Nanobody variants against the toxin RelE

The target was the addiction module toxin RelE from Bacteroidota, or possibly one domain of it. The site combined an acidic helix, the loop after it and the N-terminal strand.

Target sequence: MKYTIKPLSQFMKAAKRLKKRYASFVEDYERLLDSLEANPALGTSLGNNMRKIRMGVVSKGKGKRGGLRVVTYTIIVAIEETHIYLVYIYDKSDQNNVTEAELKEILKRNNLL

Starting nanobody: EVQLVESGGGLVQPGGSLRLSCAASGFTFSDYAMGWFRQAPGQEREFVAWISSPGDDAYYSDSAKGRFTISRDNAKNTVYLQMNSLKPEDTGVYFCAKFNRERGGGTFKYSWGQGTQVTVSS

Structure prediction before any mutation:
Amino acid sequence: MKYTIKPLSQFMKAAKRLKKRYASFVEDYERLLDSLEANPALGTSLGNNMRKIRMGVVSKGKGKRGGLRVVTYTIIVAIEETHIYLVYIYDKSDQNNVTEAELKEILKRNNLL
Amino acid sequence: EVQLVESGGGLVQPGGSLRLSCAASGFTFSDYAMGWFRQAPGQEREFVAWISSPGDDAYYSDSAKGRFTISRDNAKNTVYLQMNSLKPEDTGVYFCAKFNRERGGGTFKYSWGQGTQVTVSS
Repeated sequence: MKYTIKPLSQFMKAAKRLKKRYASFVEDYERLLDSLEANPALGTSLGNNMRKIRMGVVSKGKGKRGGLRVVTYTIIVAIEETHIYLVYIYDKSDQNNVTEAELKEILKRNNLL
Repeated sequence: EVQLVESGGGLVQPGGSLRLSCAASGFTFSDYAMGWFRQAPGQEREFVAWISSPGDDAYYSDSAKGRFTISRDNAKNTVYLQMNSLKPEDTGVYFCAKFNRERGGGTFKYSWGQGTQVTVSS
């Protein structure tokens, strides 16, 4: 099985803003990618092949609950190939959650729904 | 050619301990993160533990956290899994894994060893 991690446009836009806010962001993002390589099914299921992952931010200080959240969408695209889309990323200090409707809209804009 | 050879498996009673080893060759060992996966009969292979290439960071599955410790010796090209407080649900074949994702890249495919059997039974 080959895996490909693909950030979607809305994820990239949000990540760019968070990179400006947190000096450690690039290395924290690499740790997230390492965690997904270790476990492609990482995170809590939200249904509809989506999962929510906690992402720590070293420069933000401590607390997994005070960190970032990443939403993924995972789909088998061929018999030996799986895509893990990075759908959205947000700071818990900016918002407590993201709705299913918001996530589905992102998927529709990227022709995944 | 990447070669990963696991050893240290065996039969152990519940509450017991085992230390798994994985000898690596065919690549620059210190450049790559390493890990352990396991597979119980009739189940999919599941993640157990991951260790960074310098060995200064580690990540564990929920079932392994607090009981298992991954470590590496880059001078000996070897990765270890210390398993304590073993339970019957830990029974399975344990595989050493080389992680192939490049920095910044999103595409990967695991490289695996042949596995070592761990059986936890009274």

All structures and binding outcomes here were model predictions, and experiments might show otherwise. Numbering runs sequentially along each chain and follows no antibody scheme.

In the starting design, the binder's Phe47 and Trp50 lay against the target helix, while CDR3 spanned both helix and strand. Each variant was made from the best design so far, called the parent sequence.

1. The Phe99Arg + Gly106Ile variant was set against the parent sequence, and its predicted binding was inferior. In CDR3, Phe99 had rested against target Glu37, and Gly106 had shared a backbone hydrogen bond with target Ile5. The variant could not be placed reliably, so the contacts gave no explanation.

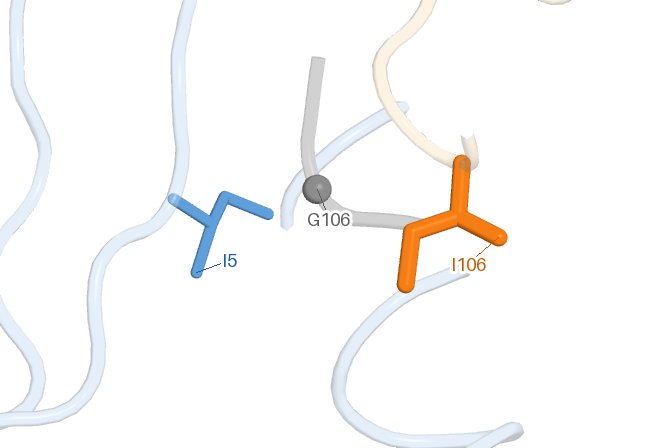
Gly106Ile near target Ile5, overlaid on the parent pose, with the old side chain gray, the new one orange and target residues blue. Dashes in these pictures mark polar contacts in a single prediction; some don't hold up in repeat predictions, and the text doesn't count them.

2. With Asp57Tyr + Arg101Glu, predicted affinity worsened greatly. Asp57 in CDR2 had only grazed target Arg31, whereas Arg101 in CDR3 had formed salt bridges with target Glu30 and Asp34. No dependable pose emerged, but a glutamate facing those acids would probably be repelled.

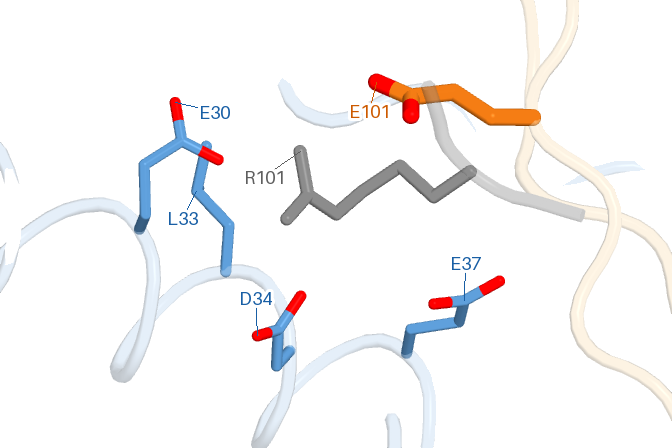
Arg101Glu overlaid on the parent pose beside target Glu30, Leu33, Asp34 and Glu37.

3. Owing to Arg101Phe + Gly106Phe, the modelled complex weakened. Phenylalanine could not supply the charge with which Arg101 had engaged the helix. That was a plausible cost, although the pose was uncertain and the two edits came together.

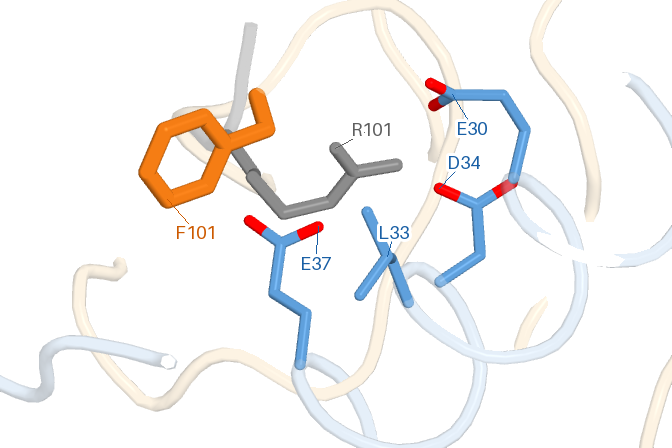
Arg101Phe overlaid on the parent pose near target Glu30, Leu33, Asp34 and Glu37.

4. Against the parent sequence, Arg101Tyr + Gly106Ala was predicted to bind far less well. Tyrosine likewise offered no replacement for the salt bridges of Arg101. Alanine could in principle keep the backbone bond to target Ile5, but there was no trustworthy structure to check.

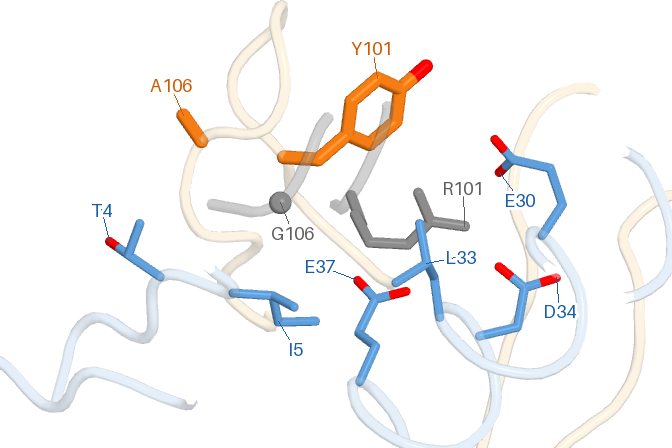
Arg101Tyr + Gly106Ala overlaid on the parent pose, with target Thr4, Ile5, Glu30, Asp34 and Glu37.

5. For Phe99Arg + Arg103Pro, computed affinity fell steeply. Arg103 in CDR3 had paired with target Glu27 and leaned on target Glu30. Proline removed that charge and may have distorted the loop, though the binding geometry remained unresolved and Arg99 may have shared the blame.

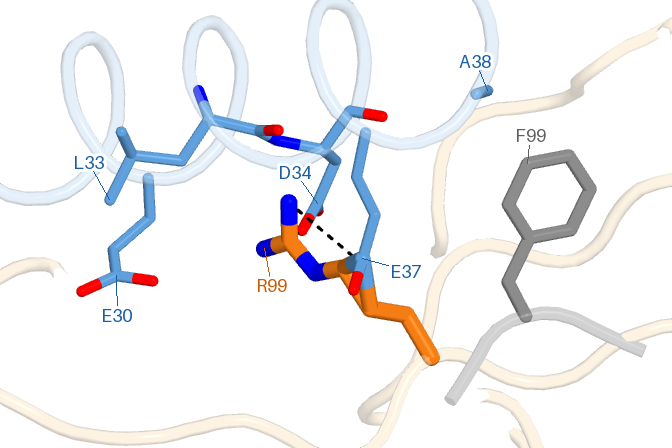
Phe99Arg with target Glu30, Leu33, Asp34, Glu37 and Ala38.

6. Phe99Glu + Asn100Thr made the predicted complex much weaker. Both original CDR3 residues had touched target Glu37, Phe99 through packing and Asn100 through a backbone hydrogen bond. An acid beside that glutamate was probably unfavorable, but no firm pose was available to support this.

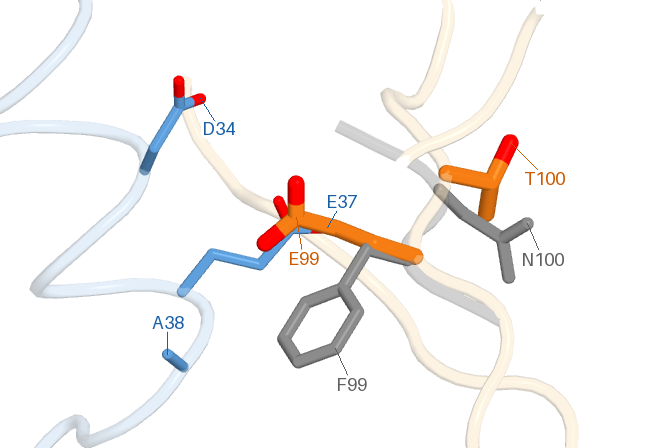
Phe99Glu + Asn100Thr overlaid on the parent pose near target Asp34, Glu37 and Ala38.

7. The Arg101Ser + Gly104Arg variant was compared with the parent sequence, and its modelled binding was inferior. The backbone of Gly104 in CDR3 had hydrogen-bonded to target Glu30. An arginine there apparently did not compensate for a short, neutral serine at 101, although the new contacts could not be established.

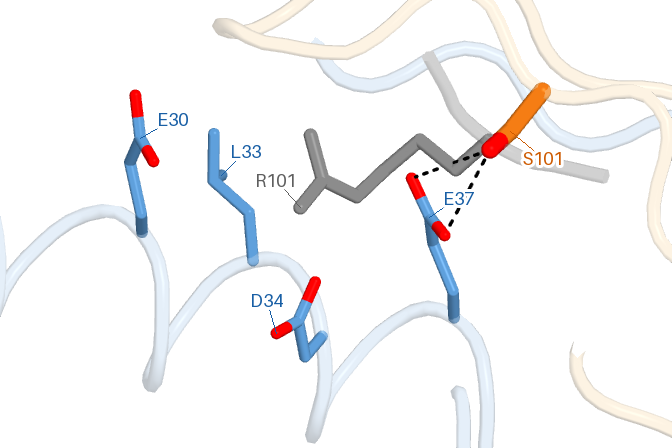
Arg101Ser with target Glu30, Leu33, Asp34 and Glu37.

8. With Phe108His alone, predicted affinity worsened sharply. Phe108 in CDR3 had bonded to the backbone of target Tyr3 and nestled among target Tyr3, Ile5, Glu37 and Pro40. The variant lacked a reliable pose, but the result suggested that a smaller, more polar ring was poorly suited to this patch between strand and helix.

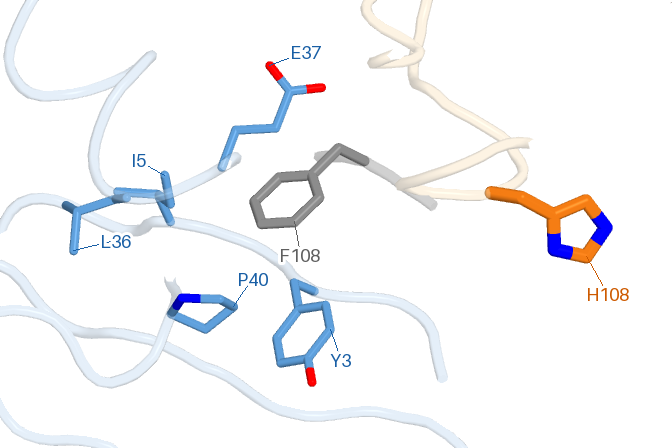
Phe108His overlaid on the parent pose among target Tyr3, Ile5, Leu36, Glu37 and Pro40.

9. Owing to Phe99Arg + Arg101Phe, the computed complex weakened greatly. The swap preserved net charge while exchanging the ring beside target Glu37 with the arginine that had reached target Glu30 and Asp34. Placement therefore seemed to matter more than composition, though the new arrangement was uncertain.

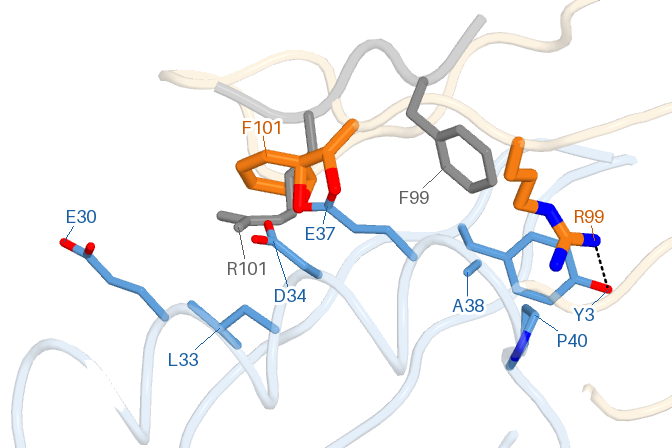
Phe99Arg + Arg101Phe with target Tyr3, Glu30, Asp34, Glu37 and Ala38.

10. The Asp57Tyr + Lys109Tyr variant was set against the parent sequence, and its predicted binding was far superior. Tyr57 lay against target Arg31, which aspartate had scarcely reached, while Tyr109 in CDR3 only brushed target Met1 and Lys2. Target Glu37 gained a hydrogen bond from Trp50 and a salt bridge from Arg101, and binder Glu102 settled against target Lys2. In exchange, Asn100 lost its backbone bond to target Glu37, and Arg101 left target Glu30 and Leu33. A broad ring against arginine may have helped, as may removing a positive charge near target Lys2, but neither edit was tested alone. Both were carried forward.

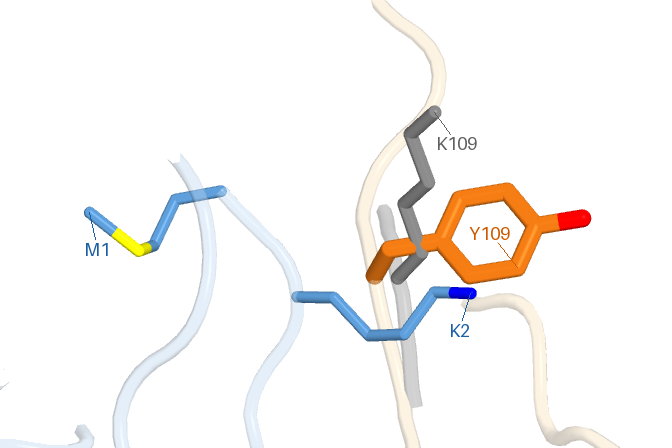
Lys109Tyr with target Met1 and Lys2.

11. For Phe99Arg alone, expected affinity worsened. Phenylalanine had contacted target Glu37 and Ala38. Arginine made a salt bridge to Glu37 but gave up Ala38, and the hydrogen bond from binder Trp50 to Glu37 disappeared. The new charge pair apparently did not repay those losses.

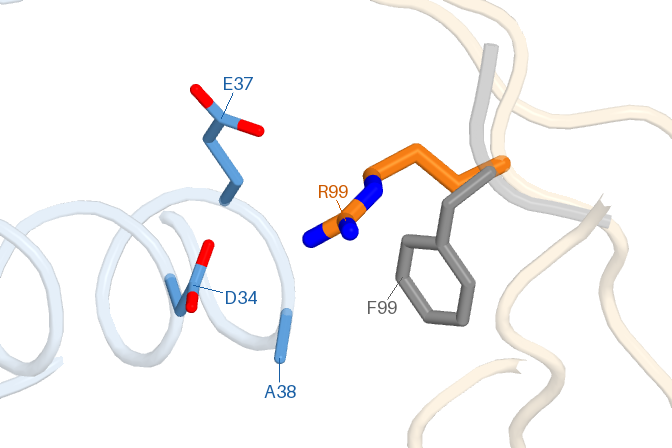
Phe99Arg with target Asp34, Glu37 and Ala38.

12. Owing to Gly106Phe, the modelled complex strengthened, and the edit joined the parent sequence. The backbone bond to target Ile5 persisted and no new contact appeared, leaving the gain unexplained. In hindsight, Arg101Phe was the likelier liability in variant 3.

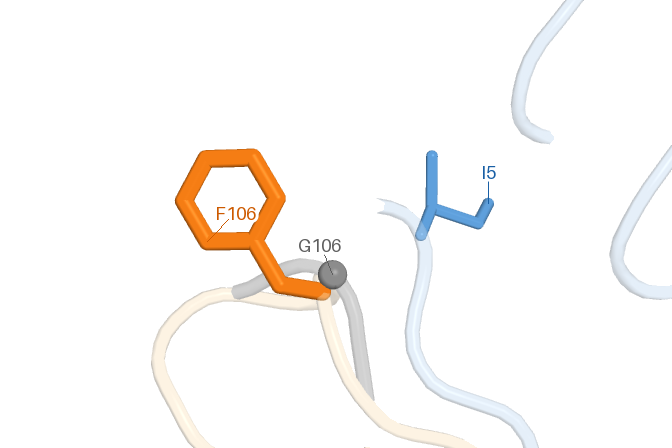
Gly106Phe with target Ile5.

13. Beside the parent sequence, Ala33Tyr was far inferior in predicted binding. Ala33 in CDR1 had sat just within reach of target Glu37. A bulky ring may have crowded the binder residues around that glutamate, but no credible pose was obtained.

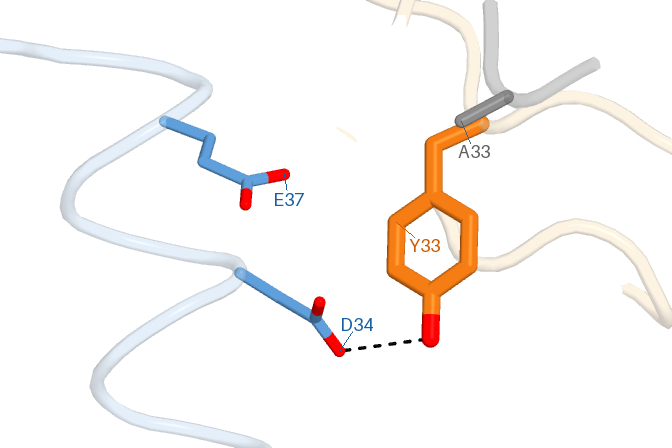
Ala33Tyr with target Asp34 and Glu37.

14. With Tyr57Glu + Glu102Ala, computed affinity declined. Glu57 formed a salt bridge with target Arg31 but also approached the like-charged target Asp34. In CDR3, Ala102 lost the packing and salt bridge that Glu102 had by then made with target Lys2, and Tyr109 lost its packing on that lysine too. Either edit could have accounted for the decline.

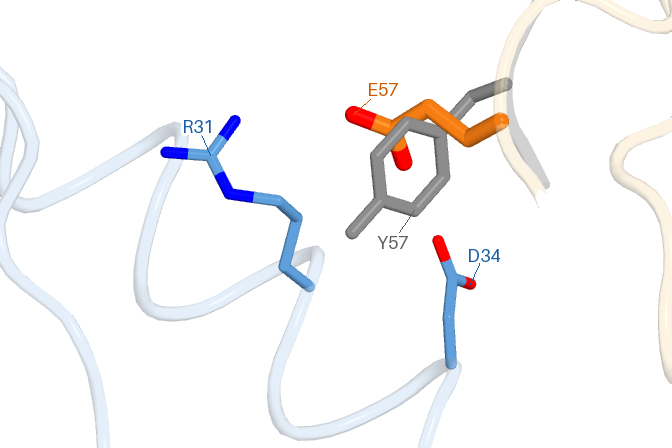
Tyr57Glu with target Arg31 and Asp34.

15. Phe99Ala + Glu102Asp left the predicted complex much weaker. Ala99 still touched target Glu37 but no longer Ala38. Asp102 kept its charge yet made no stable contact, probably being too short to reach target Lys2. Binder Trp50 also lost its packing on target Asp34 and its hydrogen bond to Glu37. The share of each edit was unknown.

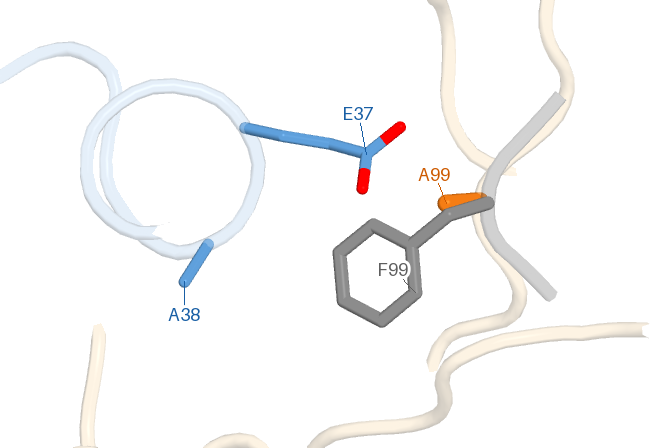
Phe99Ala with target Glu37 and Ala38.

16. The Arg101Lys + Phe108Ile variant was weighed against the parent sequence, and its expected binding was far inferior. Arg101 had bridged target Asp34 and Glu37, while Phe108 had covered the patch beside target Tyr3. The new pose was unreliable, but since charge and hydrophobicity were conserved, the shape of one or both original side chains probably mattered.

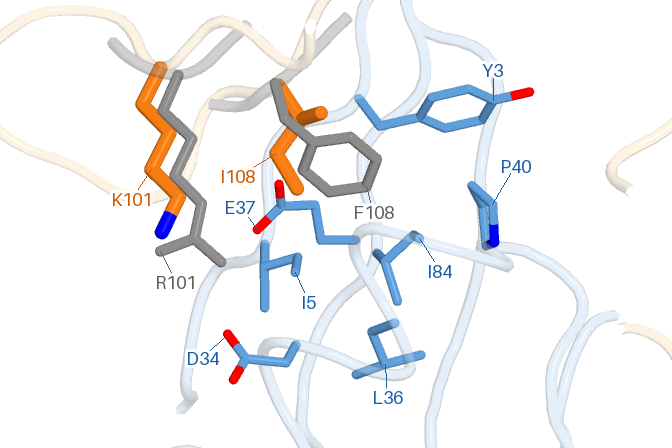
Arg101Lys + Phe108Ile with target Tyr3, Ile5, Asp34, Glu37 and Pro40.

17. With Ala58Thr + Phe99Leu, predicted affinity improved, and both edits were kept. Position 58 in CDR2 made no lasting target contact before or after. Leu99 stayed against target Glu37 but left Ala38. Trp50 lost the same two contacts as in variant 15, and Arg101 lost its salt bridge to target Asp34. These losses did not explain the gain, and neither edit could be credited separately.

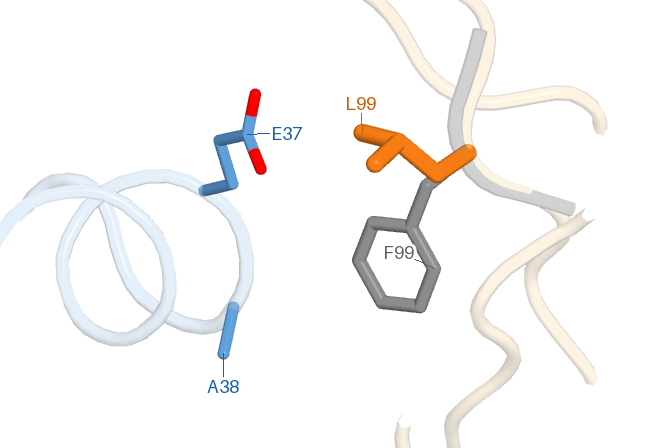
Phe99Leu with target Glu37 and Ala38.

Variant 17 was the best design overall, carrying Asp57Tyr + Ala58Thr + Phe99Leu + Gly106Phe + Lys109Tyr. It was predicted to bind far better than the start, and its interface was modelled with confidence.

Final nanobody: EVQLVESGGGLVQPGGSLRLSCAASGFTFSDYAMGWFRQAPGQEREFVAWISSPGDYTYYSDSAKGRFTISRDNAKNTVYLQMNSLKPEDTGVYFCAKLNRERGGFTFYYSWGQGTQVTVSS

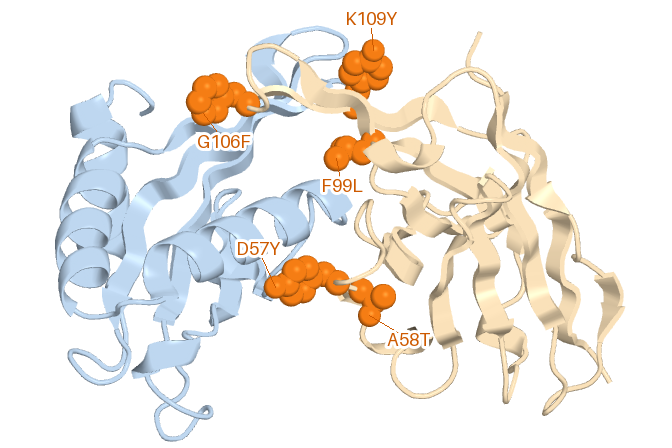
The whole final complex, with the target pale blue, the binder pale orange and side chains that differ from the start as orange spheres.

Along the target strand, the predictions favored a CDR3 that made backbone bonds from Phe106 to target Ile5 and from Phe108 to target Tyr3, with the ring of Phe108 reaching toward the helix. Thr107 hydrogen-bonded to target Thr4, while the long acidic side chain of Glu102 and the ring of Tyr109 met target Lys2.

On the helix, they favored surrounding target Glu37 with arginine at 101, a hydrophobic side chain such as leucine or phenylalanine at 99, and Tyr110 bonded to its backbone. Binder aromatics covered the rest: Tyr57 on target Arg31, Tyr59 on target Asp34 and Ser35, and Phe47 and Trp50 on target Ala38.

The predictions argued directly against arginine at binder position 99, histidine at 108 and tyrosine at 33. They also disfavored every variant that replaced Arg101 or Glu102, even conservatively, although those edits were always paired with another.